# Single and paired edits to a nanobody against a Legionella core-binding domain protein

The surface that this nanobody covers on its target, a core-binding (CB) domain-containing protein from Legionella, is built mainly of helices, with neighbouring loops completing the site. The helices present hydrophobic side chains alongside histidines and other polar groups, while the loops add glutamates and a lysine.

Target sequence: MSRKQKLTQTMIQYLKQDNQGSLNTRQVRLFSMNRIIDDLFAARIVPITWYALTTEHIKKLVSYWQNKGLKMATIMNYLVCLRYFLNKINHTIEGIDNQSLSLVKPRNNMKPEIHSDTILNAINEPLAYLLFALQAKFGLTLLESMFLVPAIHIHENELWITREISTNRKDRLIPIINEEQQIIITKLVTLTENKKSLHQQFGEHHLRLAYKFALSALKLPTQVSYRYLYAKSRFDHLCKNHSKSDAKKMVITETNINKTSPLWNTIHE

Starting nanobody sequence: QVQLQESGGGLVQPGGSLRLSCAASGTDVSKNLMGWYRQAPGKERELVASIFTSGLTYYAESVEGRFTISRDNVKNTLYLQMNSLKPEDTAMYYCRDIWTSSWGQGTQVTVSS

The predicted pose of the binder on its target:
Amino acid sequence: MSRKQKLTQTMIQYLKQDNQGSLNTRQVRLFSMNRIIDDLFAARIVPITWYALTTEHIKKLVSYWQNKGLKMATIMNYLVCLRYFLNKINHTIEGIDNQSLSLVKPRNNMKPEIHSDTILNAINEPLAYLLFALQAKFGLTLLESMFLVPAIHIHENELWITREISTNRKDRLIPIINEEQQIIITKLVTLTENKKSLHQQFGEHHLRLAYKFALSALKLPTQVSYRYLYAKSRFDHLCKNHSKSDAKKMVITETNINKTSPLWNTIHE
Amino acid sequence: QVQLQESGGGLVQPGGSLRLSCAASGTDVSKNLMGWYRQAPGKERELVASIFTSGLTYYAESVEGRFTISRDNVKNTLYLQMNSLKPEDTAMYYCRDIWTSSWGQGTQVTVSS
């Protein structure tokens, strides 16, 4: 009997005998717990038994749901059901309330807009400037920005992000269409002397230190992908002559951003 | 125009010490990412140490614990204190203003037994 089957049998045993709540509430609990079991398995964080579930498992599960783009309200509802079940089996886990997991209900307030030009003008460190600019103006990941070799990957009208440096190991082309992009390329070529990537010249630790420090000084998170600034700008531009569906497909092709990524929630606003 | 002038190189025995200086003009060493590089014969230039505008420092693994980068903002001068020198540290040492991508002329450091 698989771990999934054992977890499911235990869950069914306790929840089918549970008389608390309306019929609809009990059905929602059962559905939610089955979804939770499927997601524990899919995320490769399956405990041997429910009693082996820890705070770390739950943190990883929340991260998995966030990466899949589930709405915060949906995540919170799953956790209500999970906490209820854990209480029924007398398994106490510390630090799994919404506050401890840093979960906040979504607001209707307009989010502050991040303007890439304002940020770029404020960055004084040249390595951090280039790493941010390559994400925001070309749609590169942070790692791709570190590994780009100007003489190999920069062509007259496009960046060739080859599979050797691409985060998802797939080739893609990014058009070079404006003067702002040309300025960024010129500075990169100057700093790297055209021959090396930033990684080859400075090393990953030096680059991450420069990036983290500069963004923290501007009170910007370092664990966020700033590629969405490129994707949003490119999407808006393409929508002038294409449908939203076609524009999204084109941006996916240029960036390899998964069509289910939560980044698309930011872009479509 | 940025100008960088290195000094303080020379011949030293293994285990000895040297202090390199880089006098800067046309740039403010306190406002830019500054670094020391070195180039041994037949090898490419490599980063040895850098100092951020905040004063935070970075060192290559090969020199960590032996070299110290610092600056004097009043004199607009960058320093590299090199202790416990090894023959492998023999190289031409260059000062760079990484923000402007400007290089000095270099100063020779030779460590020989």
């Amino acid at each position: 009997m698989s771990r999934k089957q054992k977890l499911t049998q235990t869950m069914i045993q306790y929840l089918k005998q549970d008389n608390q709540g309306s019929l609809n509430t009990r059905q929602v609990r059962l559905f939610s717990m089955n979804r939770i079991i499927d997601d524990l398995f899919a995320a490769r964080i399956v405990p041997i038994t429910w009693y082996a579930l820890t705070t770390e498992h739950i943190k990883k599960l929340v991260s998995y749901w966030q990466n899949k783009g589930l709405k915060m309200a949906t995540i919170m509802n799953y956790l209500v059901c999970l906490r209820y079940f854990l209480n029924k089996i007398n398994h106490t886990i510390e630090g799994i309330d919404n506050q401890s997991l840093s979960l906040v209900k979504p607001r209707n307030n307009m989010k502050p807009e991040i303007h890439s030009d304002t940020i770029l003008n404020a960055i004084n460190e040249p390595l951090a400037y280039l790493l941010f600019a390559l994400q925001a103006k070309f749609g590169l990941t942070l790692l791709e920005s570190m590994f780009l070799v100007p003489a190999i990957h920069i062509h007259e009208n496009e960046l060739w992000i080859t599979r050797e440096i691409s985060t998802n190991r797939k080739d893609r082309l990014i058009p070079i269409i404006n003067e702002e992009q040309q300025i960024i390329i010129t500075k990169l070529v100057t700093l790297t002397e055209n021959k090396k990537s930033l990684h080859q010249q400075f090393g990953e630790h030096h680059l991450r230190l420069a990036y983290k420090f500069a963004l923290s000084a501007l009170k910007l998170p370092t664990q966020v992908s700033y590629r969405y600034l490129y994707a949003k700008s490119r999407f808006d531009h393409l929508c002038k002559n294409h449908s939203k569906s076609d524009a999204k497909k084109m941006v996916i092709t240029e960036t390899n951003i998964n069509k289910t990524s939560p980044l698309w929630n930011t872009i479509h606003e | 125009q940025v100008q960088l002038q290195e000094s303080g190189g020379g011949l030293v025995q293994p285990g000895g010490s040297l202090r390199l200086s880089c006098a800067a003009s046309g740039t403010d060493v306190s406002k830019n990412l500054m670094g020391w590089y070195r180039q041994a014969p037949g090898k490419e230039r490599e980063l040895v140490a850098s100092i951020f505008t905040s004063g935070l420092t970075y060192y290559a693994e090969s020199v960590e614990g032996r070299f110290t980068i610092s600056r004097d903002n009043v004199k607009n001068t960058l320093y590299l204190q090199m202790n416990s020198l090894k023959p492998e540290d023999t190289a031409m040492y260059y000062c760079r203003d990484i923000w402007t991508s400007s290089w000095g002329q270099g100063t020779q450091v030779t460590v020989s037994s």

Every structure and every effect on binding described here is computed, and none is measured. Residues are numbered sequentially along each chain, without an antibody numbering scheme. Each step edits the incumbent, the best design so far, and is judged against it.

## Step 1: p.Leu56Trp

Leu56, in the binder's CDR2, rests against the target's Leu209. With tryptophan in its place, the design ranks lower. The variant cannot be placed on the target with confidence, so its contacts are unknown. The bulky indole may fit poorly where a leucine suffices, and the starting design remains the incumbent.

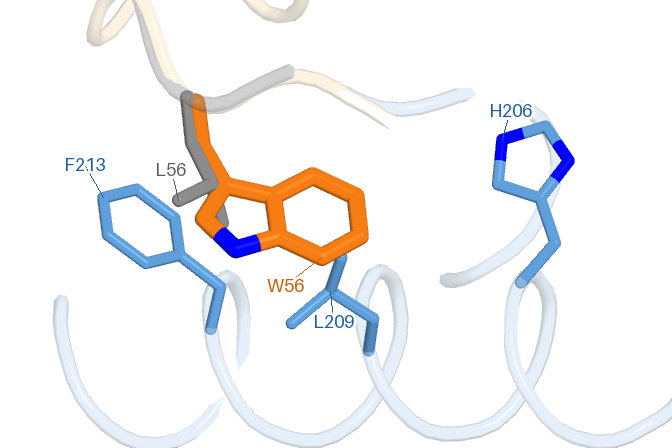
The p.Leu56Trp variant is laid onto the earlier pose near target His206, Leu209 and Phe213, with the old side chain in gray, the new one in orange and target residues in blue. In every panel, a dashed line is a polar contact in that particular model; the text goes by what most predictions agree on, which may be fewer bonds.

## Step 2: p.Tyr58Leu

This edit replaces the CDR2 tyrosine that lies against the target's His206. The modelled interaction gets weaker, and no dependable binding geometry emerges. A flat aromatic ring probably covers the histidine better than a branched aliphatic group can. Tyr58 stays.

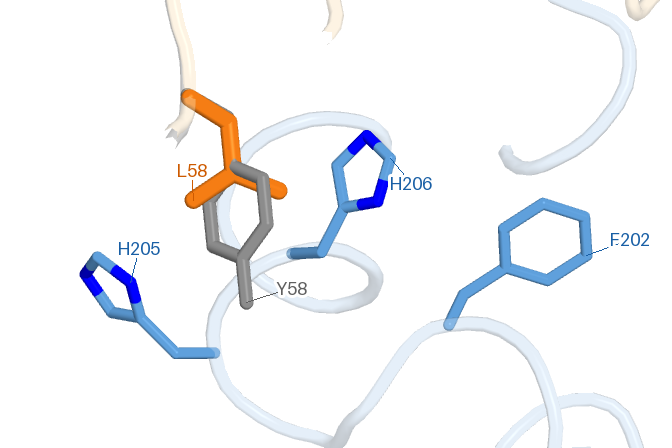
The p.Tyr58Leu variant is shown on the earlier pose beside target Phe202, His205 and His206.

## Step 3: p.Arg96Ser

In the binder's CDR3, Arg96 donates a hydrogen bond to the backbone of target Leu191. Shortening it to serine is predicted to diminish binding, and the edit is dropped. The complex is too uncertain to inspect, but serine presumably lacks the reach to make the same bond.

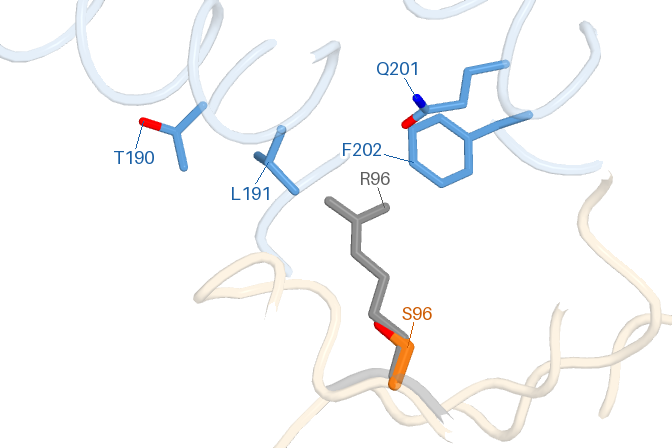
The p.Arg96Ser variant is overlaid on the earlier pose, with target Thr190, Leu191, Gln201 and Phe202.

## Step 4: p.Leu33Gln

Leu33 of CDR1 makes nonpolar contact with the target's Pro126 and Leu127. When it becomes glutamine, predicted affinity rises, and the variant becomes the incumbent.

Gln33 keeps the contact with Pro126, gives up Leu127 and forms a hydrogen bond to target His206. Glutamine seems suited to this border between nonpolar and polar surface: its methylene groups can lie on the proline while its amide engages the imidazole, which leucine cannot do.

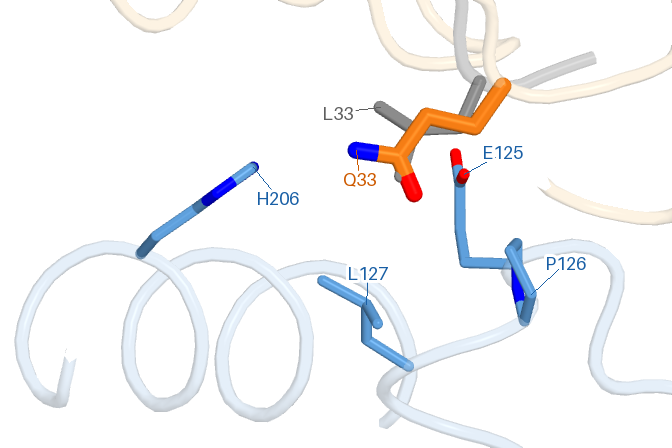
The p.Leu33Gln edit is shown among target Glu125, Pro126, Leu127 and His206.

## Step 5: p.Tyr58Phe + p.Ile98Phe

In the incumbent, Tyr58 touches the target's His205 and His206, while Ile98 of CDR3 sits against Pro126, Leu191 and Phe202. Changing both to phenylalanine is expected to enhance affinity, and both edits are carried forward.

Phe58 retains the histidines and also meets Leu209. Phe98 holds Pro126 and Phe202 but leaves Leu191, and the binder's Ser101 moves its hydrogen bond from the backbone of target Thr190 to that of Leu191. The tyrosine hydroxyl appears dispensable, and a ring at position 98 may suit its proline and phenylalanine neighbours. Neither edit is tested alone, so the gain belongs to the pair.

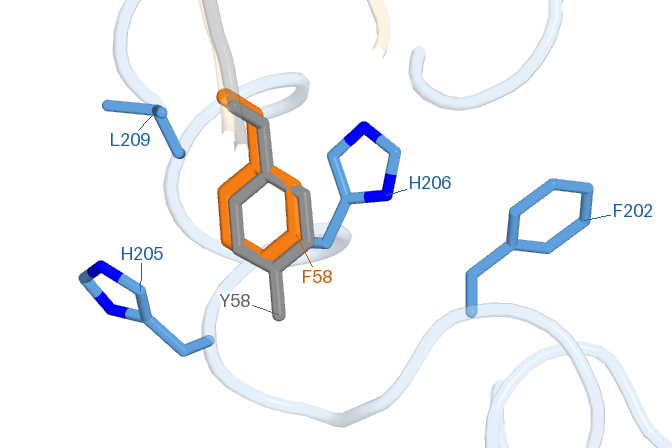
The p.Tyr58Phe edit is seen with target Phe202, His205, His206 and Leu209.

## Step 6: p.Asp28Thr + p.Gln33Leu

Both edits fall in CDR1, where Asp28 has no persistent contact with the target and Gln33 touches Pro126 and bonds to His206. The design ranks far lower and is set aside.

Thr28 likewise makes no lasting contact. Leu33 recovers Leu127 but forfeits the hydrogen bond to His206. Elsewhere, the binder's framework Leu47 shifts from target His206 to Phe202, and Arg96 loses a hydrogen bond to target Gln201. The result agrees with the preference for glutamine in step 4, although the edit at position 28 may contribute.

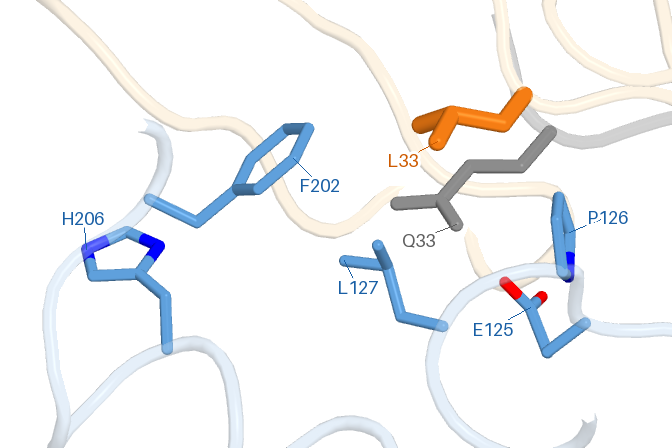
The p.Gln33Leu edit appears with target Glu125, Pro126, Leu127, Phe202 and His206.

## Step 7: p.Gln33Ile + p.Phe52Val

Gln33 links the target's Pro126 and His206, and Phe52 of CDR2 nestles among Glu125, His206, Leu209 and Ala210. With isoleucine and valine at these positions, predicted affinity falls sharply, and the incumbent stands.

The variant has no reliable placement. Isoleucine cannot supply the amide's hydrogen bond, and valine probably leaves much of the ring's space empty; either loss could be responsible.

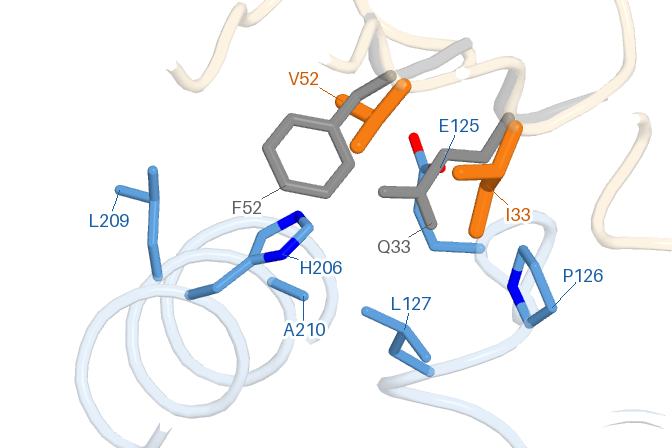
The p.Gln33Ile + p.Phe52Val variant is laid onto the earlier pose by target Glu125, Pro126, Leu127, His206, Leu209 and Ala210.

## Step 8: p.Phe52Val + p.Arg96Gly

Here the ring against target Glu125, His206, Leu209 and Ala210 is replaced together with the arginine that bonds to Gln201 and the Leu191 backbone. The modelled interaction gets much weaker, and neither edit is kept.

How this variant would dock is unclear. Glycine removes the arginine's side chain entirely and may loosen CDR3, in keeping with step 3, but its effect cannot be separated from that of the valine.

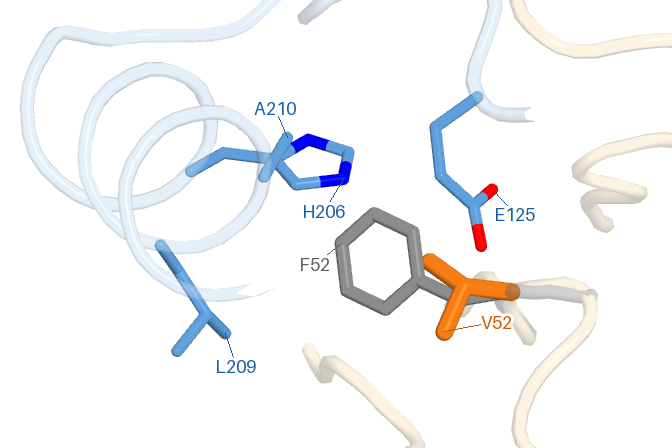
The p.Phe52Val edit is drawn on the earlier pose with target Glu125, His206, Leu209 and Ala210.

## Step 9: p.Phe52Asp + p.Leu56Phe

Phe52 and Leu56 share the target's Leu209, with the former also touching Glu125, His206 and Ala210 and the latter Phe213. Substituting aspartate and phenylalanine is expected to reduce affinity greatly, so both original residues stay.

No trustworthy complex results. Aspartate would bring a negative charge into a partly hydrophobic patch next to Glu125, and a ring at position 56 may crowd the site, as suspected for tryptophan.

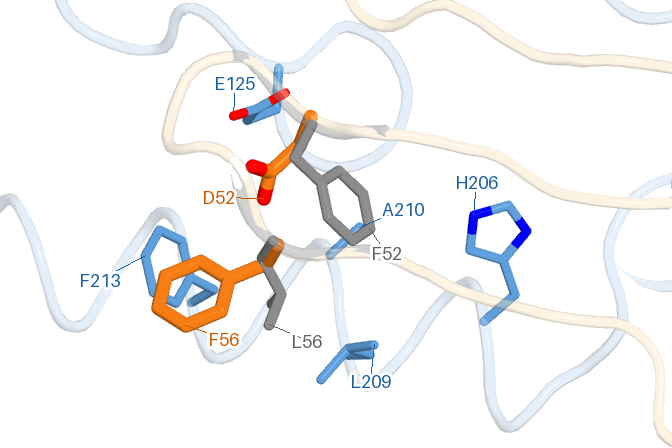
The p.Phe52Asp + p.Leu56Phe variant is superposed on the earlier pose with target Glu125, His206, Leu209, Ala210 and Phe213.

## Step 10: p.Thr57Asp + p.Trp99Phe

Thr57 of CDR2 only grazes the target's Leu209, whereas Trp99 of CDR3 lies against Pro126, Tyr129 and Lys187. The variant with aspartate and phenylalanine ranks far below the incumbent and is discarded.

Its position on the target is uncertain. Phenylalanine may be too small to span the surface under the indole, and the added charge near Leu209 could also be costly.

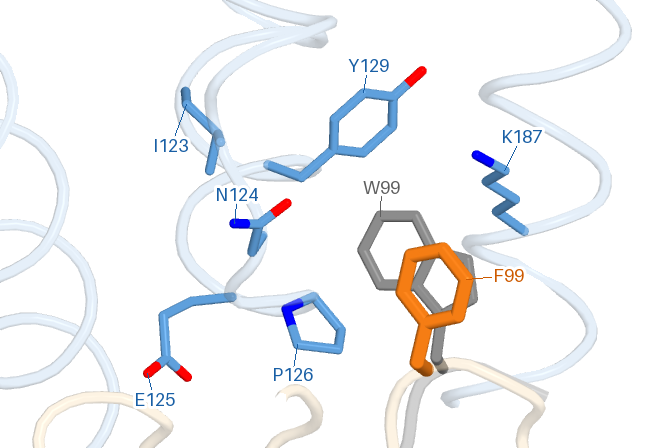
The p.Trp99Phe edit is shown near target Ile123, Asn124, Glu125, Pro126, Tyr129 and Lys187.

## Step 11: p.Phe58Ser

The binder's Phe58 covers target His205, His206 and Leu209. Serine here is predicted to diminish binding severely, and the phenylalanine is retained.

Although the variant yields no credible complex, this single edit points to the value of the ring. Together with the leucine of step 2, it suggests that the histidine pair favors a broad aromatic face over either an aliphatic or a small polar group.

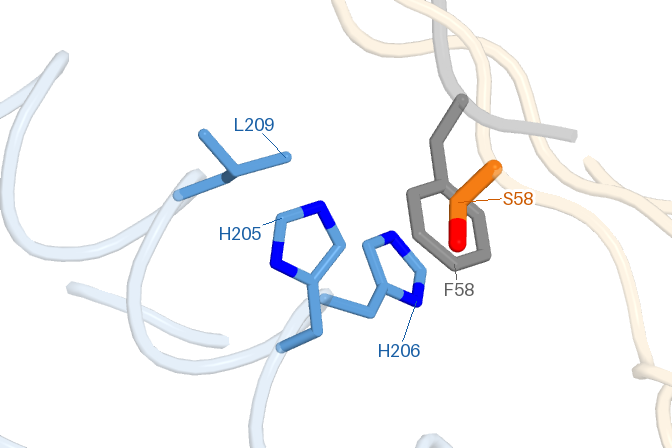
The p.Phe58Ser edit is pictured beside target His205, His206 and Leu209.

## Step 12: p.Asn32Thr

Asn32 precedes Gln33 in CDR1 and makes no sustained contact with the target. With threonine here, predicted affinity rises substantially, giving a new incumbent.

Thr32 does not engage the target steadily either. Its neighbour Gln33 gains contact with target Leu127, while the binder's Leu47 loses contact with His206. These small shifts do not explain so large a gain. One possibility is that the β-branched threonine steadies the loop and so positions Gln33.

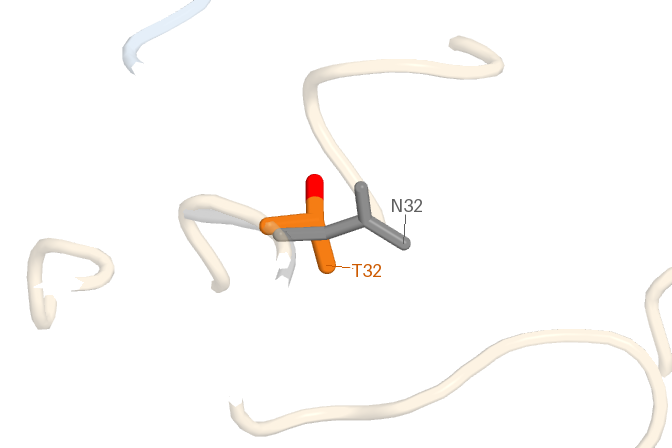
The p.Asn32Thr edit is shown with no target residue close enough to be drawn.

## Step 13: p.Ser54Ile + p.Phe58Gly

In CDR2, Ser54 touches the target's Phe213 and has a backbone hydrogen bond with Glu125, while Phe58 now rests on His205 and His206. With isoleucine and glycine, the modelled interaction becomes far weaker, and the incumbent is unchanged.

The binding geometry is unresolved. Losing the ring at position 58 could suffice, given step 11, so the step says little about isoleucine at position 54.

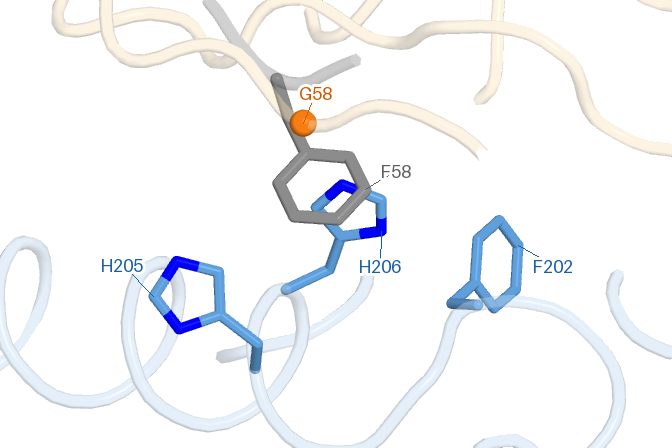
The p.Phe58Gly edit is viewed with target Phe202, His205 and His206.

## Step 14: p.Ser101Val

Ser101 of CDR3 sits against target Thr190 and hydrogen-bonds to the backbone of Leu191. Valine is expected to reduce affinity by a wide margin and is not adopted.

Val101 still touches Thr190, but the bond to Leu191 disappears, as does one between the binder's framework Tyr37 and target Gln201. The hydroxyl probably helps to secure a local polar network that nonpolar contact cannot replace.

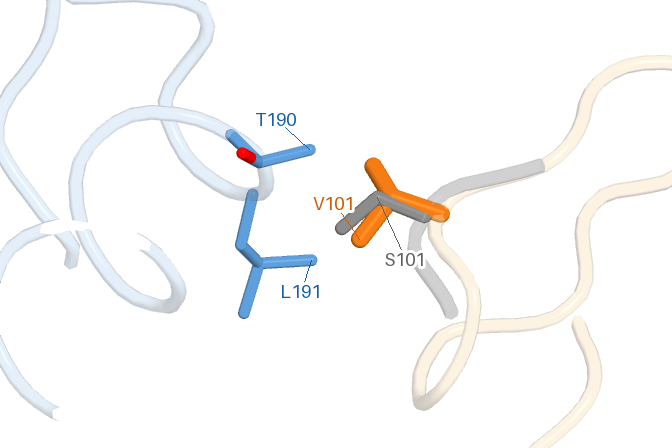
The p.Ser101Val edit is shown next to target Thr190 and Leu191.

## The resulting design

The best design is that of step 12, carrying p.Asn32Thr + p.Leu33Gln + p.Tyr58Phe + p.Ile98Phe. It ranks far higher than the starting nanobody, and its interface is predicted with confidence.

Its sequence is: QVQLQESGGGLVQPGGSLRLSCAASGTDVSKTQMGWYRQAPGKERELVASIFTSGLTFYAESVEGRFTISRDNVKNTLYLQMNSLKPEDTAMYYCRDFWTSSWGQGTQVTVSS

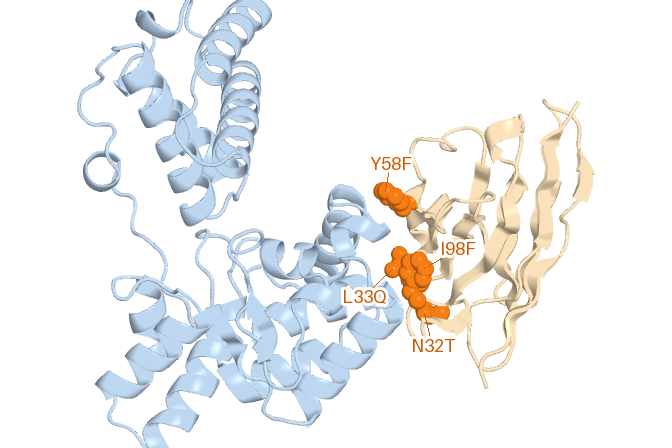
The whole final complex is shown with the target in pale blue, the binder in pale orange and the side chains that differ from the start as orange spheres.

## What this target wants from a binder

The predictions favor aromatic cover over the target's helices and well-placed polar groups around it. Binder position 58 calls for a ring against His205 and His206. Phe52 between Glu125 and Leu209, Phe98 on Pro126 and Phe202, and Trp99 by Pro126 and Tyr129 complete this cover, though those positions are only ever edited in pairs. Position 56 prefers leucine to a large ring against Leu209.

Among the binder's polar residues, the predictions favor glutamine at 33 to bond with His206, arginine at 96 to reach Gln201 and the backbone of Thr190 and Leu191, and serine at 101 for the Leu191 backbone. Threonine is preferred to asparagine at 32, apparently through an indirect effect. Further modelled links, never tested in isolation, join binder Tyr37 to target Gln201, Ser50 to His206, Thr53 and Ser54 to Glu125, and Glu44 to Lys196 through a salt bridge.

On these predictions, a designer should avoid shrinking the aromatic side chains, enlarging position 56, shortening Arg96, or trading the hydrogen-bonding groups at 33 and 101 for hydrophobic ones.